Fitting a minibinder to an oak S-protein homolog

A protein surface that mixes charged groups, exposed backbone and small hydrophobic patches poses an awkward problem: a binder must make up for the water it displaces from each polar group while fitting the nonpolar ones closely. Here that surface belonged to an S-protein homolog from Quercus lobata, possibly a single domain of it, and the binder was a helical miniprotein of 94 residues.

The target sequence was: MNAEADEFEVHNLATRTSKINVTCANSFTDFPSFFIGYAEKHVFEIENANANINCFFRWTGVIHKFQIYDVERDQCVTCIWNLKANGPCFQDQLRGGEKCYDWYS

The starting binder was: DELEREIARLFRAAPDRPGRRRLERAIAPLAADNLRPIERIFLRLYREATSPEEREELADFFREIVRQAKRLRRERAARAREEARRRSGGGGSN

A model of the two together, with the target as the first chain:
Amino acid sequence: MNAEADEFEVHNLATRTSKINVTCANSFTDFPSFFIGYAEKHVFEIENANANINCFFRWTGVIHKFQIYDVERDQCVTCIWNLKANGPCFQDQLRGGEKCYDWYS
Amino acid sequence: DELEREIARLFRAAPDRPGRRRLERAIAPLAADNLRPIERIFLRLYREATSPEEREELADFFREIVRQAKRLRRERAARAREEARRRSGGGGSN
């Protein structure tokens, strides 16, 4: 039973022409990188997500950075991010809608 | 299913905002060990709510329970790291 794991879903809505390479880490662990094709999602679990999670997002001609989990900002259990060209958008499962952010870089 | 009904009953029975906050604190330890099941319960309660006002209150209630549950998880992790450090003799390169 993995009742304590947080689930992260990351969706590529940013680029139709290439896959996004995603590489994330927190202060304890470097997570395996993965690729997401357009309109696809990648789902991964982190047991006891007790620390901020920082990610790099790479596709043709683009490198972006964003913190997909901030322990103070984010109060999600299934944390859903829609990556768009201008920034990642957090999808609120209960209220619906999105909150969009600028890429850190 | 029985847990879902109990949470719904307690939420609707809470008399005021301080009462709801006490309930949030009471549920947070259970949620800290059961975040995914608790999330599923609240998604169902939210979908089945009869008014927009109740939906908004449920969403706020869930968010605060998660905040407190995750704070408890962080506190537990910090204690575990401190205990592990003491058992290893604090072995540093210092």

All structures, and every gain or loss in binding, were predicted by computation and never checked by experiment. Each round mutated the current lead, the best binder up to that point.

Round 1 put glutamine in place of Arg67 and glutamate in place of Lys70. The mutant was predicted to bind far less avidly than the starting design. Arg67 had rested against the target's Gln75, while Lys70 had formed a salt bridge with target Asp6 and hydrogen bonds with Tyr69 and the Cys76 backbone. No reliable bound arrangement emerged, so repulsion between the new glutamate and Asp6 was only a plausible explanation.

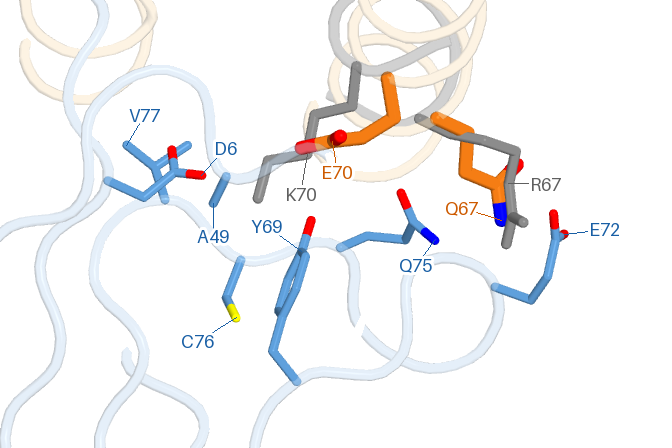
Glutamine at 67 and glutamate at 70, overlaid on the earlier pose near target Asp6, Tyr69 and Gln75, with old side chains gray, new ones orange and target residues blue. In every panel, a dashed line is a polar contact in that particular model; a bond that most other predictions lack is treated as absent in the text.

Given arginine in place of Leu35 and aspartate in place of Glu39 in round 2, the binder was expected to bind much worse. Position 35 traded a backbone hydrogen bond with target Ala3 and packing on Val77 for a salt bridge with Asp6. The shorter Asp39 still hydrogen-bonded to target Thr78 but no longer packed against it, and the binder sat differently.

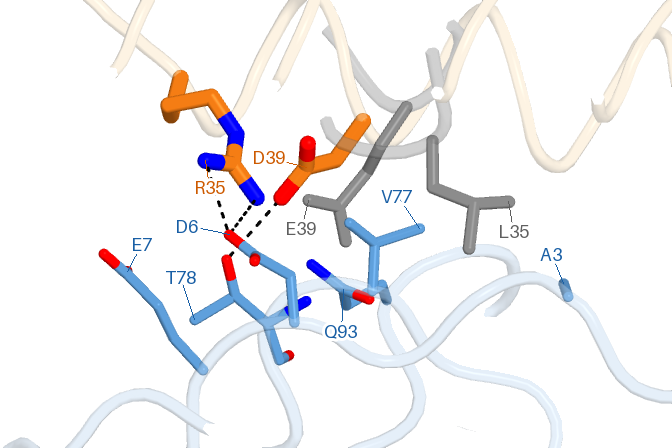
Arginine at 35 and aspartate at 39, with target Ala3, Asp6, Val77 and Thr78.

With leucine in place of Tyr46 and lysine in place of Arg73 in round 3, predicted affinity rose. Leu46 still lay against target Leu94, without tyrosine's hydrogen bond to its backbone. Lys73 kept a hydrogen bond to the target's Glu4 backbone but gave up the Asp6 salt bridge, and binder Leu43 eased off Leu94. These losses did not explain the gain, but both mutations were carried forward in the current lead.

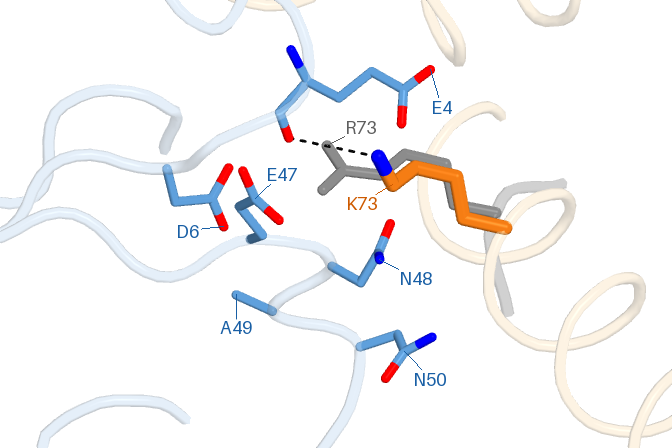
Lysine in place of Arg73, near target Glu4 and Asp6.

In round 4, with lysine in place of Leu43 and phenylalanine in place of Arg74, modelled binding appeared diminished. Position 43 only grazed the target before and after. Phe74 kept arginine's contact with target Asn50 but lost Val71, perhaps because a rigid ring could not follow the same path.

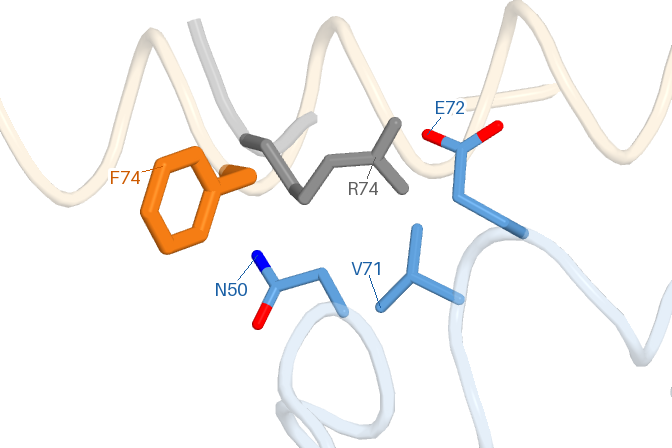
Phenylalanine in place of Arg74, near target Asn50 and Val71.

The round 5 variant, with isoleucine in place of Arg36 and leucine in place of Arg67, was computed to bind worse than the current lead. Arg36 had paired with the target's Glu7 and Glu45, packed on Val77 and made a backbone hydrogen bond with Ala3. Ile36 touched only target Met1. Since Leu67 still packed on target Gln75, though without a hydrogen bond, the lost charge pairing seemed the likelier cost.

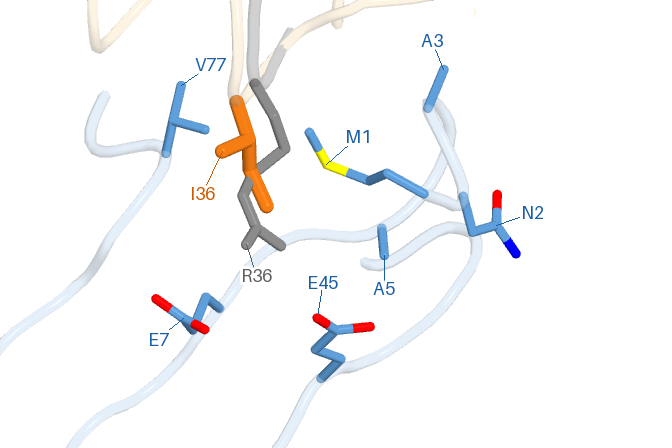
Isoleucine in place of Arg36, with target Met1, Ala3, Glu7 and Glu45.

Round 6 put glycine in place of Ala13 and glutamine in place of Ala84. The mutant was predicted to bind about as avidly as the current lead. Neither position, in the first and fourth helices respectively, made lasting contact with the target before or after, and neither mutation was kept.

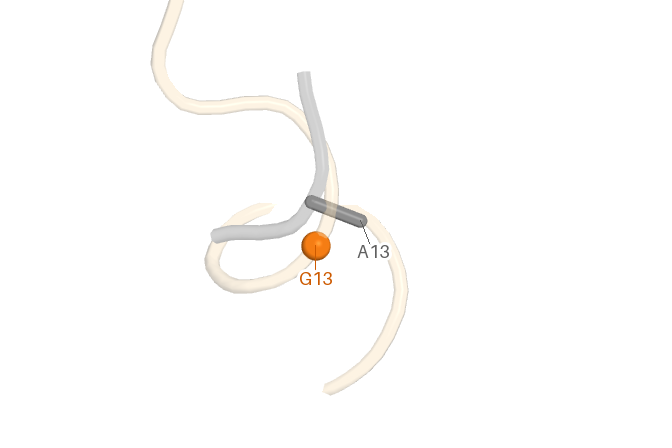
Glycine in place of Ala13, with no target residue near enough to draw.

Given phenylalanine in place of Arg36 and lysine in place of Arg81 in round 7, the binder was expected to bind worse. The ring packed along the target's N-terminal stretch and Val77, but could not pair with Glu7 or Glu45. Binder Leu35 and Pro37 lost their contacts with target Ala3, and position 81 left target Phe28. The added packing apparently did not cover these losses.

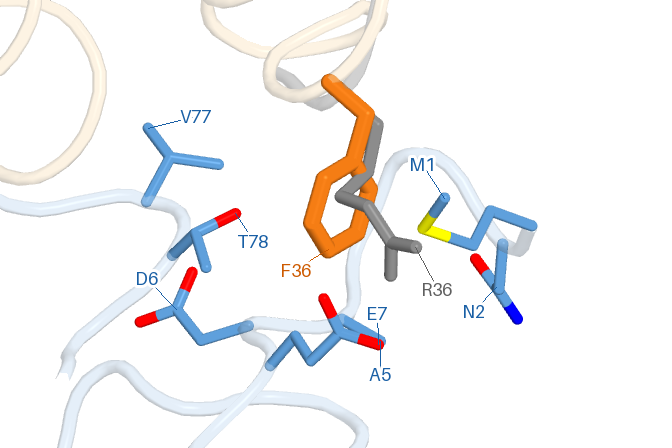
Phenylalanine in place of Arg36, with target Asn2, Ala5, Asp6, Glu7 and Val77.

With phenylalanine in place of Pro37 and histidine in place of Arg74 in round 8, predicted affinity fell. Phe37 lost proline's contact with target Ala3, and His74 reached target Asn50 but not Val71, as phenylalanine had earlier. Either loss could have mattered.

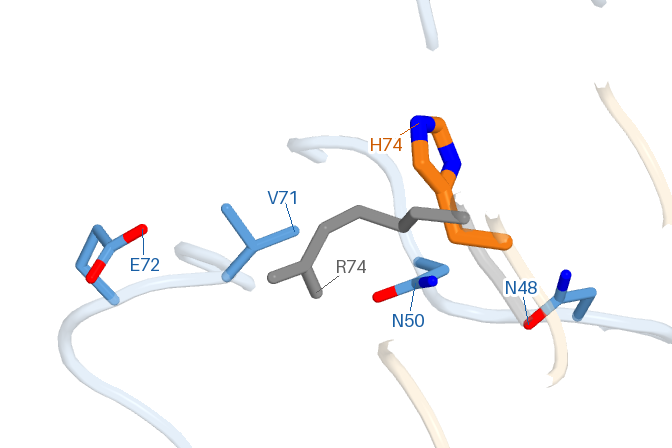
Histidine in place of Arg74, near target Asn50 and Val71.

In round 9, with serine in place of Asn34 and phenylalanine in place of Val66, modelled binding appeared greatly diminished. Loop position 34 merely brushed the target in either form. Val66 had fitted against target Gln75 and Val77, whereas Phe66 met only Val77. Binder Glu56, Arg74 and Arg81 also lost packing, suggesting that the bulky ring disturbed the seating of the fourth helix.

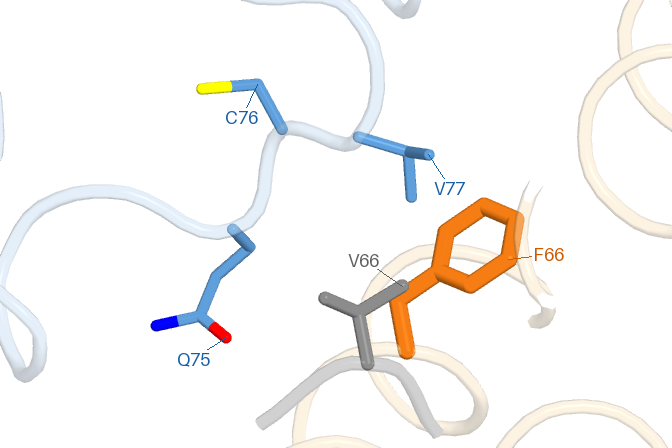
Phenylalanine in place of Val66, beside target Gln75, Cys76 and Val77.

The round 10 variant, with glutamate in place of Arg36 and arginine in place of Lys73, was computed to bind far worse. Glu36 set a negative charge beside target Glu7, probably turning attraction into repulsion, and binder positions 35 to 37 lost their hold on target Ala3. Arg73 regained its salt bridge with target Asp6, which did not rescue the variant.

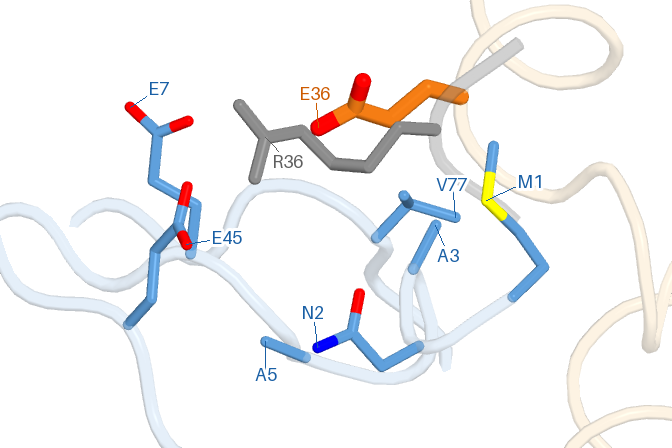
Glutamate in place of Arg36, with target Ala3, Glu7 and Glu45.

Round 11 put alanine in place of Glu39 and phenylalanine in place of Leu43. The mutant was predicted to bind far less avidly. Phe43 packed more fully on target Gln93 and Leu94, but Ala39 had no carboxylate to hydrogen-bond with target Thr78. The backbone bonds to target Ala3 also vanished, so Glu39 may have helped position the third helix.

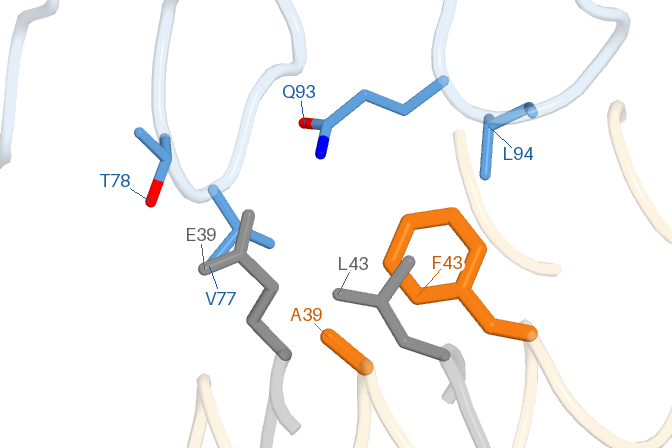
Alanine at 39 and phenylalanine at 43, with target Val77, Thr78, Gln93 and Leu94.

Given arginine in place of both Asp33 and Lys70 in round 12, the binder was expected to bind worse. Locally the contacts looked favorable: Arg33 replaced a like-charge encounter with target Glu4 by a salt bridge, and Arg70 kept all of lysine's partners. Farther along, binder Arg74 and Arg81 lost target Val71 and Phe28, a possible but uncertain explanation.

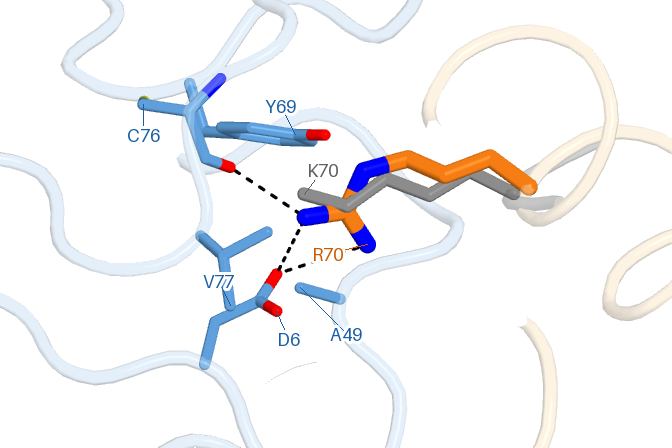
Arginine in place of Lys70, with target Asp6, Tyr69 and Cys76.

With aspartate in place of both Glu39 and Arg81 in round 13, predicted affinity fell sharply. Asp39, shorter than glutamate by a methylene group, reached the side chain of target Thr78 but no longer its backbone. Asp81 lost target Phe28 and binder Glu56 stopped packing on target Arg95, so shorter reach may have been only part of the cost.

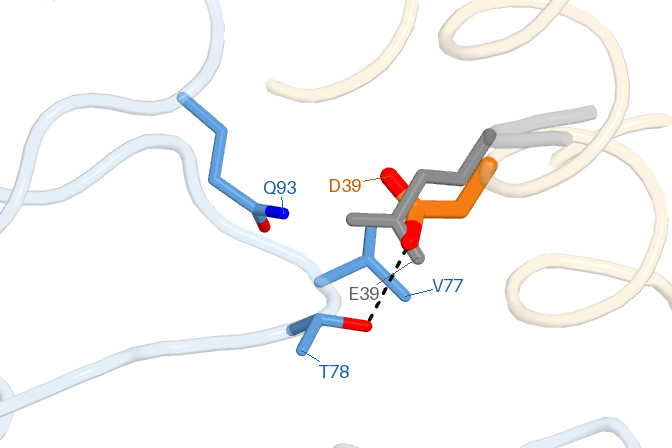
Aspartate in place of Glu39, beside target Val77 and Thr78.

In round 14, with lysine in place of Glu39 and isoleucine in place of Leu46, modelled binding appeared much diminished. Ile46 still packed on target Leu94. Lys39 hydrogen-bonded to target Thr78 and Gln93 but missed the Thr78 backbone, plausibly because lysine's amine donates hydrogen bonds where a carboxylate accepts them. The backbone bonds to target Ala3 were again lost.

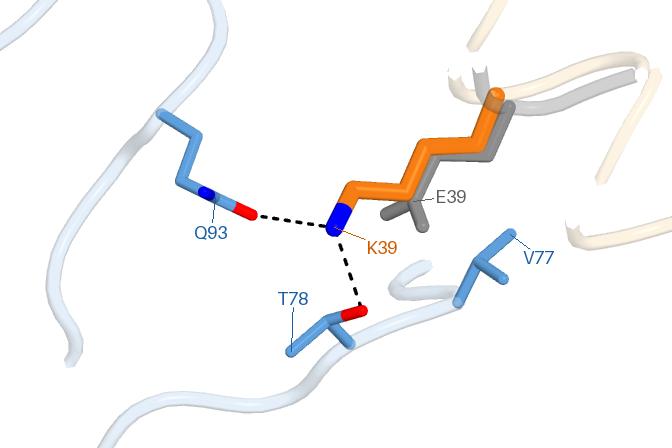
Lysine in place of Glu39, beside target Val77, Thr78 and Gln93.

The round 15 variant, with glutamate in place of Ala59 and asparagine in place of Val66, was computed to bind far worse. Ala59 had nestled against target Leu94 and Arg95, and Val66 against Gln75 and Val77. Burying polar groups there was probably costly, but the variant could not be placed reliably enough to tell.

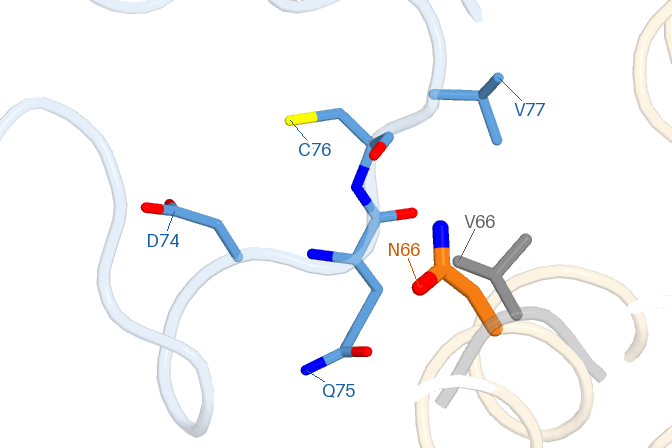
Asparagine in place of Val66, overlaid on the earlier pose near target Gln75 and Val77.

Round 16 put histidine in place of Asn34 and valine in place of Arg63. The mutant was predicted to bind more avidly than the current lead. Arg63 had packed on target Gln75 and Leu94 while holding its positive charge close to target Arg95. Valine kept the Gln75 contact without that repulsion. This seemed the likelier benefit, since position 34 still only skimmed target Ala3, although neither mutation was tested alone. Both were carried forward.

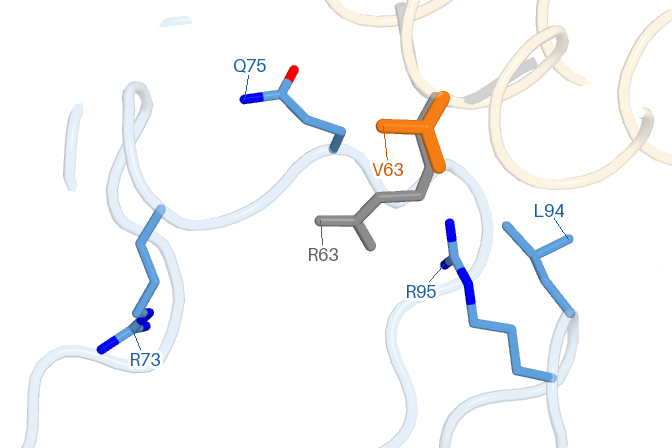
Valine in place of Arg63, with target Gln75, Leu94 and Arg95.

Given lysine in place of Arg40 and glutamate in place of Leu43 in round 17, the binder was expected to bind worse. Position 40 had no persistent target contact in either form. Leu43 had packed on target Gln93 in the current lead and glutamate did not, which may have accounted for the decline.

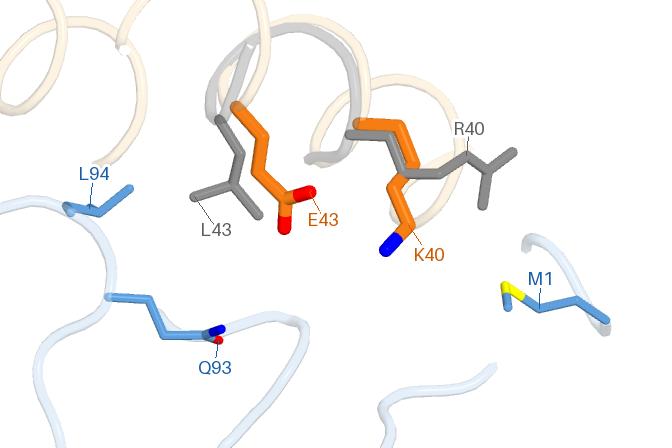
Lysine at 40 and glutamate at 43, with target Met1, Gln93 and Leu94.

With lysine in place of Leu35 and aspartate in place of Glu39 in round 18, predicted affinity fell steeply. Lys35 gained a salt bridge with target Asp6 while binder Lys70 lost its own, as though they competed for it. Asp39 made no hydrogen bond to target Thr78, and binder Leu43 and Phe62 took up packing on target Val77 as Arg36 and Val66 left it.

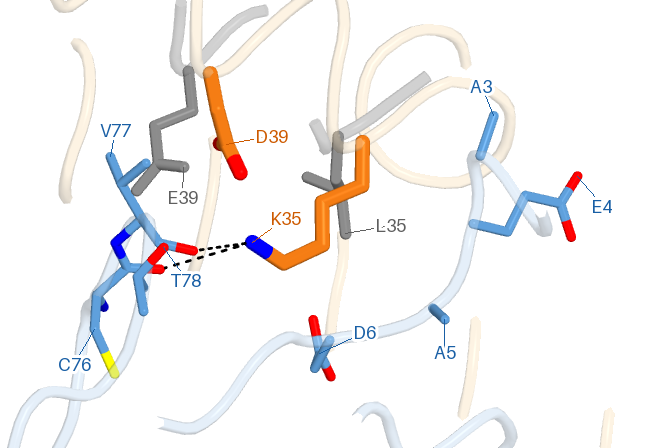
Lysine at 35 and aspartate at 39, with target Asp6, Val77 and Thr78.

The best design overall came from round 16 and was predicted to bind far better than the start. It carried histidine in place of Asn34, leucine in place of Tyr46, valine in place of Arg63 and lysine in place of Arg73.

Its sequence was: DELEREIARLFRAAPDRPGRRRLERAIAPLAADHLRPIERIFLRLLREATSPEEREELADFFVEIVRQAKRLKRERAARAREEARRRSGGGGSN

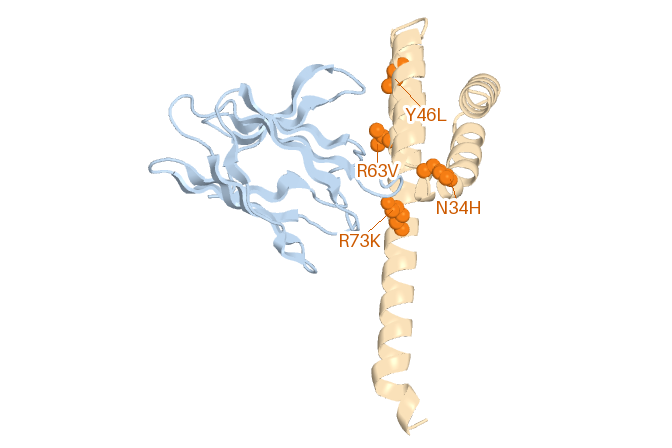
The whole final complex, with the target pale blue, the binder pale orange and side chains that differ from the start as orange spheres.

Because mutations came in pairs, the preferences of single positions remained inferences. The predictions favored an interface carried by the binder's third and fourth helices, with complementary charges: Arg36 facing target Glu7 and Glu45, Lys70 facing target Asp6, and Glu56 and Asp60 facing target Arg95. They favored glutamate's length and carboxylate at 39, beside target Thr78, as every variant that replaced it fared far worse. Around these anchors they favored small or medium nonpolar side chains: Leu35 and Val66 on target Val77, Leu43 and Leu46 on target Gln93 and Leu94, Ala59 on target Arg95, and Val63 on target Gln75.

The predictions argued against removing or reversing the anchoring charges, putting a bulky or polar residue at 66, charging position 43 or placing a ring at 74. They also disfavored positive charge at 35 or 63. A new salt bridge was no guarantee of better predicted binding, and the favored design kept its main polar anchors while shedding a like charge beside the target's Arg95.